Q: The target is an ATPase, with this sequence: MTERTTVSVDQFLAHPPAKVWRALTDSDLLARWLMPNDFRPVPGHRFTFRTTPRPGQGFDGVVHCEVLELDEPRRLRWAWRGGRLDTVVSWSLVPEGRGTRLFLEHAGFDPDDPVQRRTFTLLDGGWRSHVWSRLEQALAALA

The starting minibinder is: SEELEKAAEFVREQFKVIKKSPISFGAYLILVALIELYVEAKAVGNEKIAEQVKEEIKEVIKENQ

This is the structural model for those sequences.
């Protein structure tokens, strides 16, 4: 009956919250583990994540974002608009021992749109399989 | 049908390849969009577009290795 319309993923990171926050909010670090961008940690700042565009596809390689919430070092939310999506990505950091449990939610997929249902399944997989290892590598490189 | 089953198999196979590939998340998003185009082309019977999109998927994977 109820279909999932929110990606929810969490991961323990053996790094203190301030360090994880830096990886989420420094544009150069974000580019290393997520995508090239012009992010700034300012509420209301509009920015993009960019990849190489491909002619003739529905996604132009640009995700249009806006900082919706920034509560250092606990919570960061972005509008995430691209293709048929008009969604929100939310990051929450909770101290856990000497490290951090990082929560990701990606919400606002339209369950009545078959394309968005398929996109949801693929992004749920992509957040799980292609983000956390690169984030850990970026954190480790910061020493 | 057999054609839809073949399309689903292709999508599953590409997902397996993509999952193993050391591609960026940005490349992953492009591949998601191409898979959507492939599924749509197959659904409406446009085999020319479907074949073009299959080749593009291969190119994106190759470019990001």
């Amino acid at each position: 009956m109820t279909e999932r319309t929110t990606v929810s993923v969490d991961q323990f990171l053996a790094h203190p919250p301030a360090k994880v926050w830096r990886a989420l909010t420094d544009s150069d670090l974000l580019a290393r583990w997520l995508m090239p961008n012009d992010f700034r940690p300012v509420p209301g700042h509009r920015f993009t994540f960019r990849t190489t565009p491909r002619p003739g596809q529905g996604f132009d390689g640009v995700v249009h974002c806006e900082v919706l919430e920034l509560d250092e070092p606990r919570r960061l939310r972005w509008a995430w608009r691209g293709g048929r999506l008009d969604t929100v990505v939310s990051w929450s950091l909770v101290p856990e021992g000497r490290g951090t449990r990082l929560f990701l939610e990606h919400a606002g997929f339209d369950p009545d749109d078959p394309v968005q249902r398929r996109t949801f399944t693929l992004l749920d997989g992509g957040w799980r399989s292609h983000v956390w290892s690169r984030l850990e590598q970026a954190l480790a490189a910061l020493a | 049908s057999e054609e839809l089953e073949k399309a689903a198999e292709f999508v599953r196979e590409q997902f397996k390849v993509i999952k193993k590939s050391p591609i960026s998340f940005g490349a992953y998003l492009i591949l998601v969009a191409l898979i959507e185009l492939y599924v749509e082309a197959k659904a409406v019977g446009n085999e020319k577009i479907a074949e073009q999109v299959k080749e593009e998927i291969k190119e994106v994977i190759k470019e990001n290795q």

A: Every structure and binding outcome here comes from computation, not from experiment.

Q: Would ordering Phe25Leu give me a better binder than I have now?

A: No, a worse one is predicted. Binder Phe25, in helix 2, nestles among target Leu34, Met35, Gly126, Trp127 and Val131. Leucine may be too small for this hydrophobic pocket, and the candidate cannot be placed reliably.

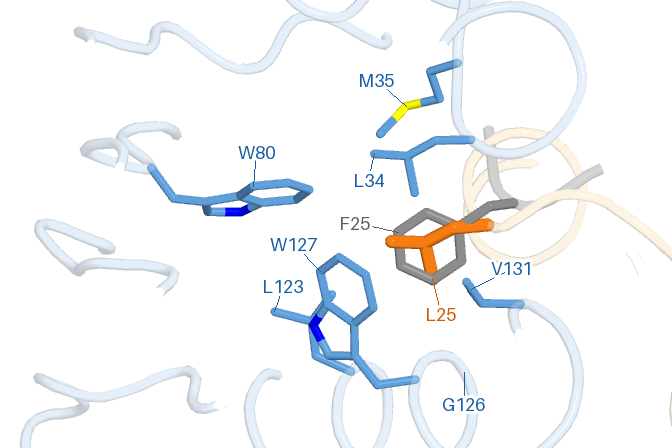
Phe25Leu near target Leu34, Met35 and Trp127, with the old side chain gray, the new one orange and target residues blue. Throughout, dashed lines are the polar contacts of just the one model drawn; the text goes by what most predictions agree on, which may be fewer bonds.

Q: In what direction, if any, would Ala33Ile move binding?

A: Predicted binding stays put. Either side chain in helix 2 meets target Phe59. Binder Pro22 gains a backbone hydrogen bond to target Arg134, but with no net benefit, so the start remains the running best.

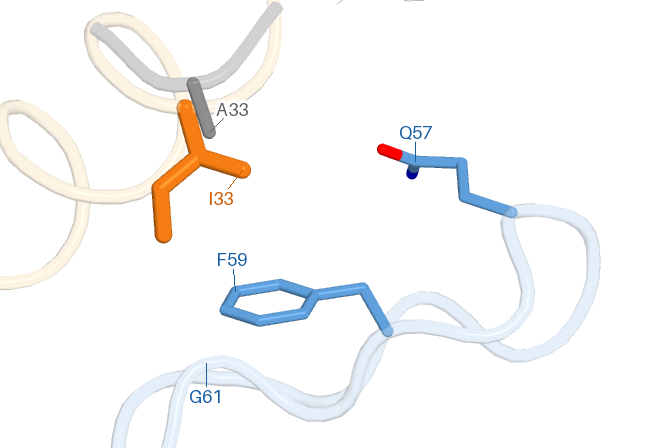
Ala33Ile beside target Gln57, Phe59 and Gly61.

Q: Would Tyr28Glu hurt the binder's grip?

A: No, binding is expected to hold steady. In helix 2, Tyr28 hydrogen-bonds to the backbone of target Leu122 and Gly126. Glutamate instead makes a hydrogen bond to target Ser129 and a salt bridge to Arg134, apparently an even trade. Tyrosine stays.

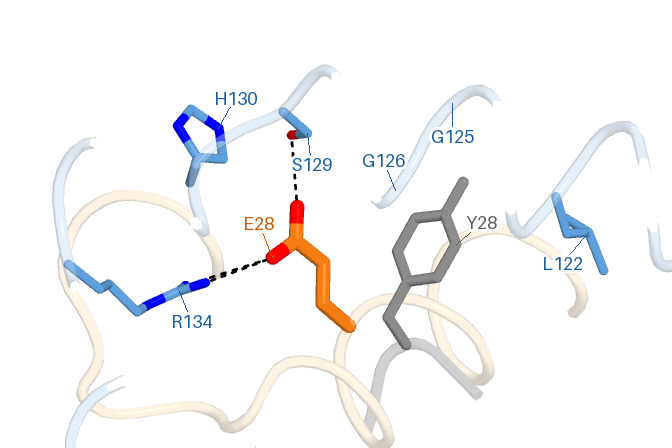
Tyr28Glu with target Leu122, Gly126, Ser129 and Arg134.

Q: How would you rate Tyr28Gln?

A: Harmful, by prediction. No convincing complex emerges. Glutamine lacks both tyrosine's ring and glutamate's charge, so it may support neither set of contacts.

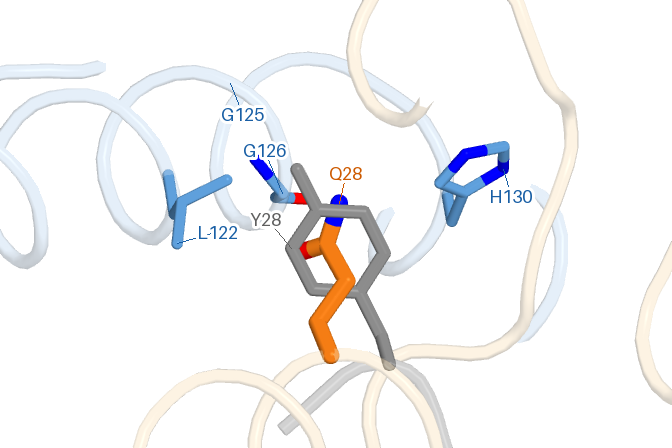
Tyr28Gln near target Leu122, Gly126 and His130.

Q: Would ordering Val11Ile give me a better binder?

A: Yes, a better one is predicted, and it becomes the running best. Neither residue at this helix 1 position steadily touches the target. Elsewhere, binder Ile35 reaches target Leu122 and binder Glu59 pairs with target Arg54, so the extra methyl may act by adjusting how the helices sit.

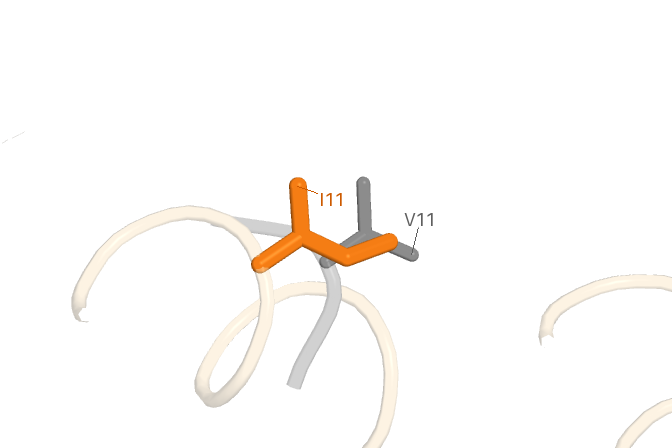
Val11Ile, with no target residue close enough to draw.

Q: Which way, if any, would Leu37Phe move binding?

A: Downward, in the model. Leu37 in helix 2 rests against target Gln57, whereas phenylalanine finds no lasting partner. The binder shifts, perhaps to accommodate the ring, and its Phe15 and Phe25 lose target Leu122 and Trp80, respectively.

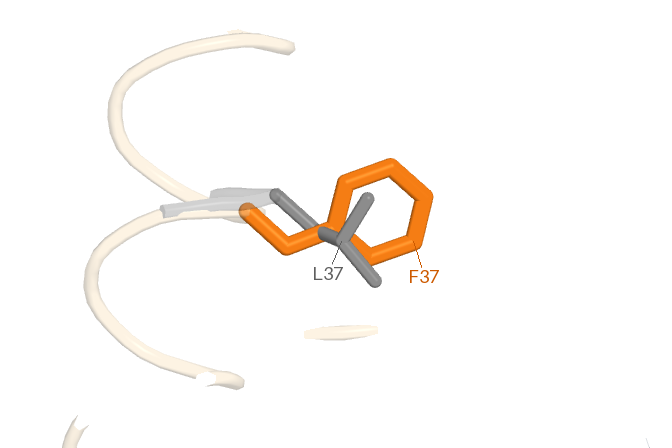
Leu37Phe, with the old binder laid onto the new pose and no target residue close enough to draw.

Q: Would Phe25Tyr/Leu29Phe hurt the grip?

A: Yes, predicted binding weakens greatly, leaving no dependable placement. Both original helix 2 residues contact target Met35 and Trp80. A hydroxyl and an extra ring may overcrowd that nonpolar patch, though their effects cannot be separated.

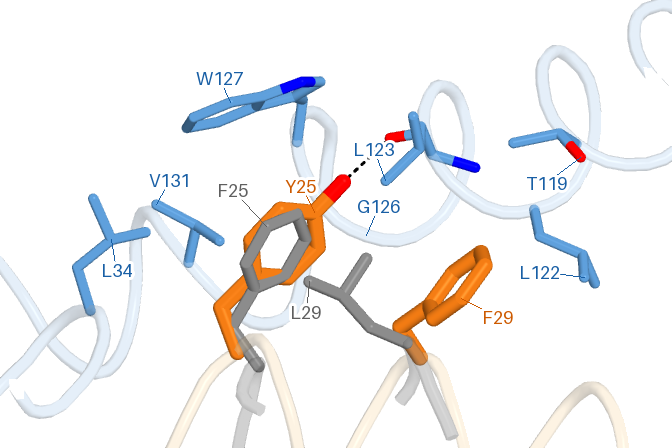
Phe25Tyr/Leu29Phe among target Leu34, Leu123, Trp127 and Val131.

Q: How does Val32Ala rate?

A: Highly beneficial, by prediction, and it joins the running best. Val32 in helix 2 presses against target Leu122, while alanine only grazes it and Thr119. Less bulk may let the binder settle differently: its Phe15 gains target Thr121, and its Pro22 gains target Ser129 and a backbone hydrogen bond to His130. Binder Tyr28 gives up its hydrogen bonds to the target backbone.

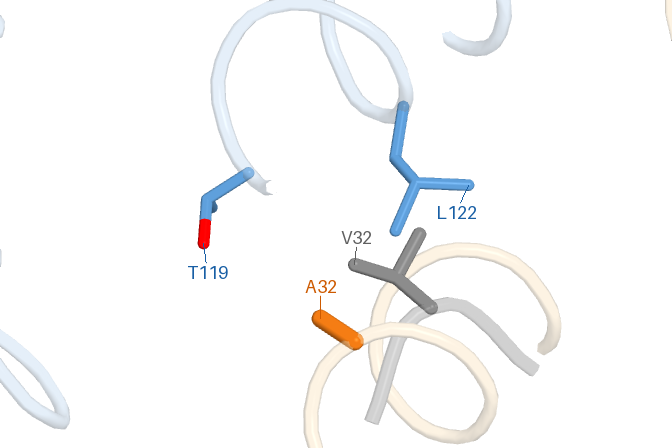
Val32Ala beside target Thr119 and Leu122.

Q: Would Tyr28Phe/Glu56Asp be a better binder to order?

A: No, it is predicted to be far worse, with no clear binding position. Binder Tyr28 lies along target Leu122, Gly125, Gly126 and Ser129, and Glu56 in helix 3 forms a salt bridge with target Arg54. The lost hydroxyl, the shorter acid or both could be responsible.

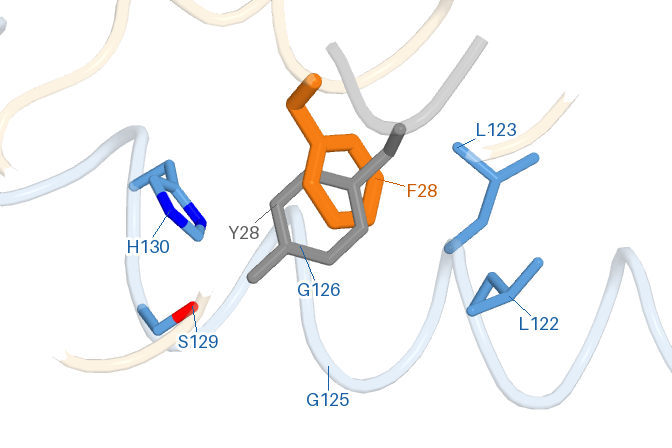
Tyr28Phe near target Leu122, Gly125, Gly126 and Ser129.

Q: In what direction would Ile18Leu/Ser21Asn move binding, if at all?

A: Upward, as computed, so both mutations carry forward. Binder position 18 in helix 1 just brushes target Leu122 before and after, and loop position 21 has no steady partner either way. The contacts do not explain the gain.

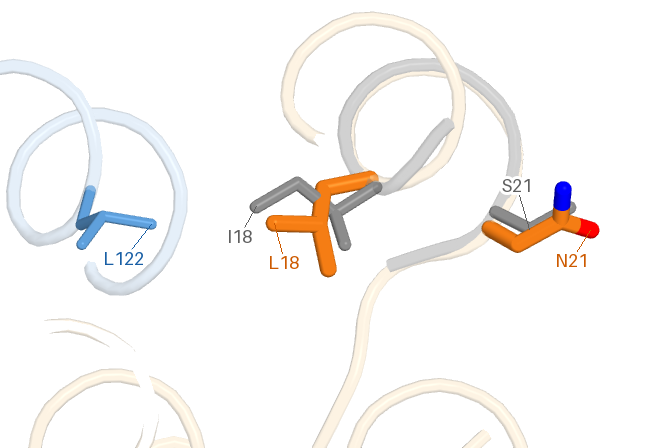
Ile18Leu/Ser21Asn with target Leu122.

Q: Would Phe15Leu/Glu56Tyr hurt the grip?

A: Yes, it is expected to weaken binding. Leucine in helix 1 keeps Phe15's contacts with target Thr121 and Leu122, but tyrosine loses Glu56's packing and salt bridge with target Arg54. The lost charge pair is a plausible cause, though this candidate does not isolate it.

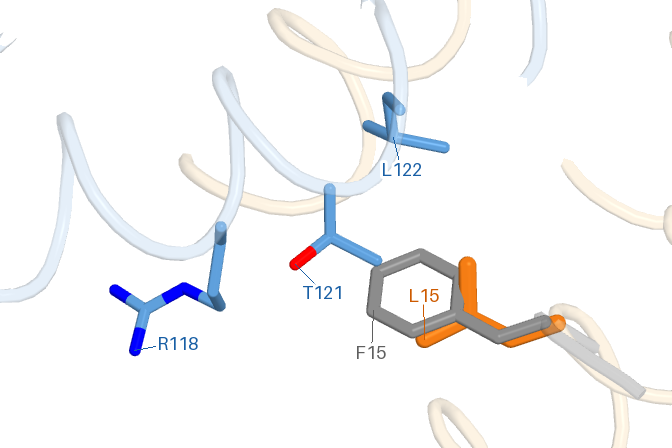
Phe15Leu beside target Arg118, Thr121 and Leu122.

Q: How would you rate Phe25Leu on the current running best?

A: Harmful again, the prediction says. Leucine still touches target Leu34, Met35, Gly126 and Trp127, but misses Trp80, Leu123 and Val131. This suggests it takes the ring to span the pocket.

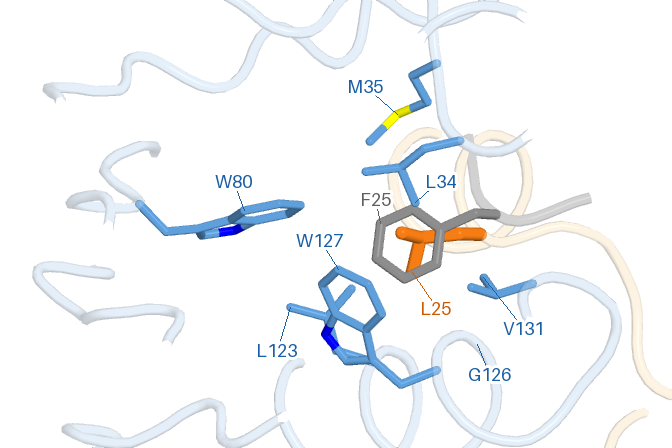
Phe25Leu among target Met35, Trp80, Leu123, Trp127 and Val131.

Q: Would ordering Phe25Ser/Ile35Val give me a better binder?

A: No, a far worse one is predicted, without a trustworthy docking position. Small, polar serine probably leaves Phe25's pocket unfilled, while valine shortens a helix 2 side chain that meets target Leu122. Both may contribute.

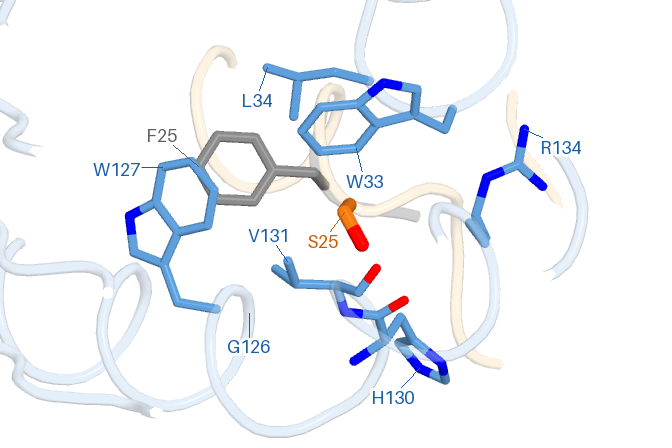
Phe25Ser near target Leu34, Trp127 and Val131.

Q: Which way, if any, would Glu56Phe move binding?

A: Sharply downward in the model, which no longer settles on a complex. Phenylalanine cannot replace glutamate's salt bridge to target Arg54. As with tyrosine, a ring seems a poor substitute for the charge.

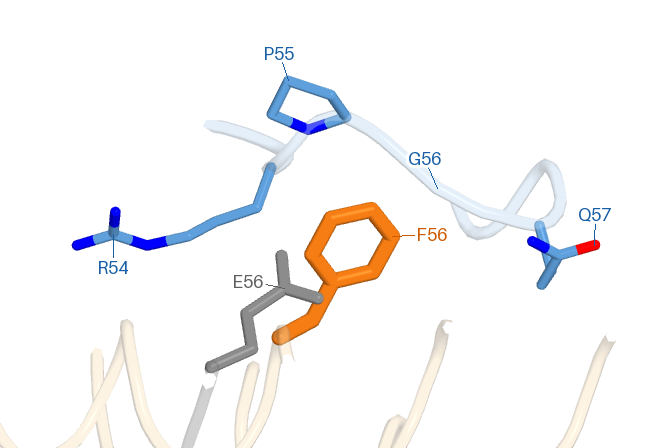
Glu56Phe beside target Arg54, Pro55 and Gln57.

Q: Would Ala33Thr/Glu63Arg hurt the grip?

A: Yes, predicted binding falls steeply. Threonine trades Ala33's contact with target Phe59 for a hydrogen bond to Arg54. In helix 3, arginine loses Glu63's salt bridge to that same target arginine and may repel it. The binder moves, and its Phe15 leaves target Thr121 and Leu122. Neither mutation can be blamed alone.

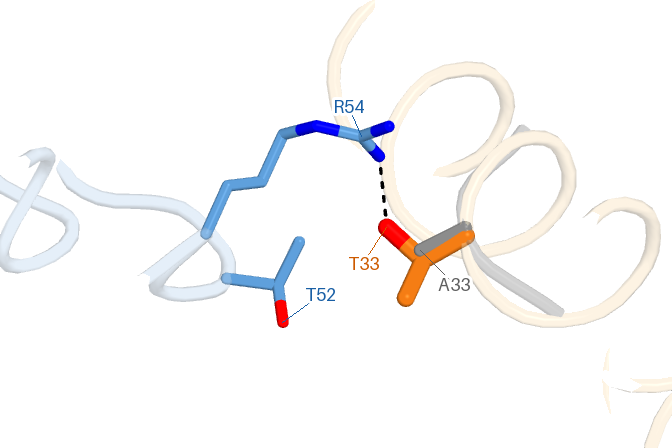
Ala33Thr near target Thr52 and Arg54, with the old binder laid onto the new pose.

Q: How does Leu4Ile/Tyr28Phe rate?

A: Very harmful, by prediction, with the binder's placement uncertain. Leu4 in helix 1 has no stable target contact, while Tyr28 lies against target Leu122, Gly125 and Gly126. Both candidates carrying Tyr28Phe fare badly, hinting that the hydroxyl matters, but each has another mutation and the contacts do not show why it would.

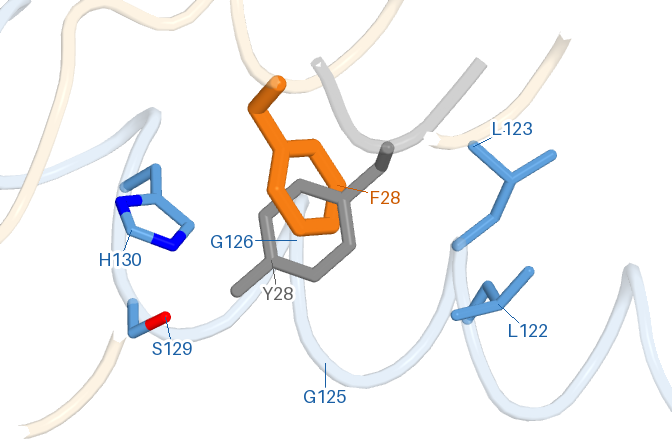
Tyr28Phe with target Leu122, Gly125 and Gly126.

Q: Which design is best overall?

A: The one carrying Val11Ile/Ile18Leu/Ser21Asn/Val32Ala. It is predicted to bind far better than the start, with a confidently modelled interface. Its sequence is: SEELEKAAEFIREQFKVLKKNPISFGAYLILAALIELYVEAKAVGNEKIAEQVKEEIKEVIKENQ

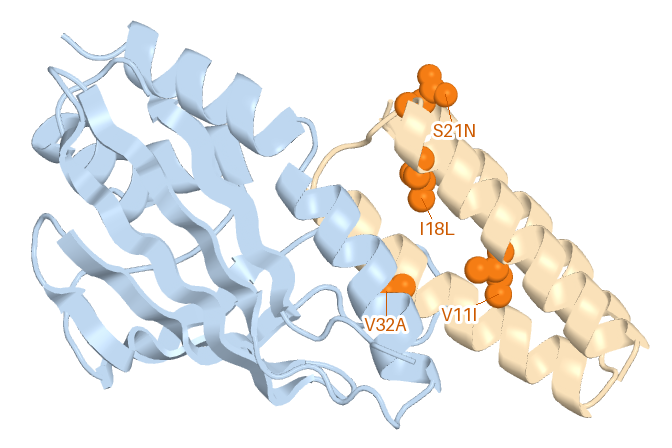
The whole final complex, with the target pale blue, the binder pale orange and the side chains of Val11Ile/Ile18Leu/Ser21Asn/Val32Ala as orange spheres.

Q: What does this target want from a binder?

A: The predictions favor a hydrophobic face on helix 2, with Phe25 and Leu29 filling the pocket around target Met35, Trp80 and Trp127. Binder Phe15, Tyr28, Leu31 and Ile35 surround target Leu122, where a small alanine at binder position 32 does much better than valine. Acidic side chains meet the target's arginines: binder Glu36 pairs with Arg118, and binder Glu56 and Glu63 with Arg54. Ile11 and the Leu18/Asn21 pair in the binder are also favored, for less evident reasons.

The predictions disfavor shrinking binder Phe25, putting glutamine at 28, or adding a ring at 37 or 56. On the weaker evidence of paired mutations, they also argue against enlarging 25 and 29 together, removing Tyr28's hydroxyl, or reversing the charge at 63.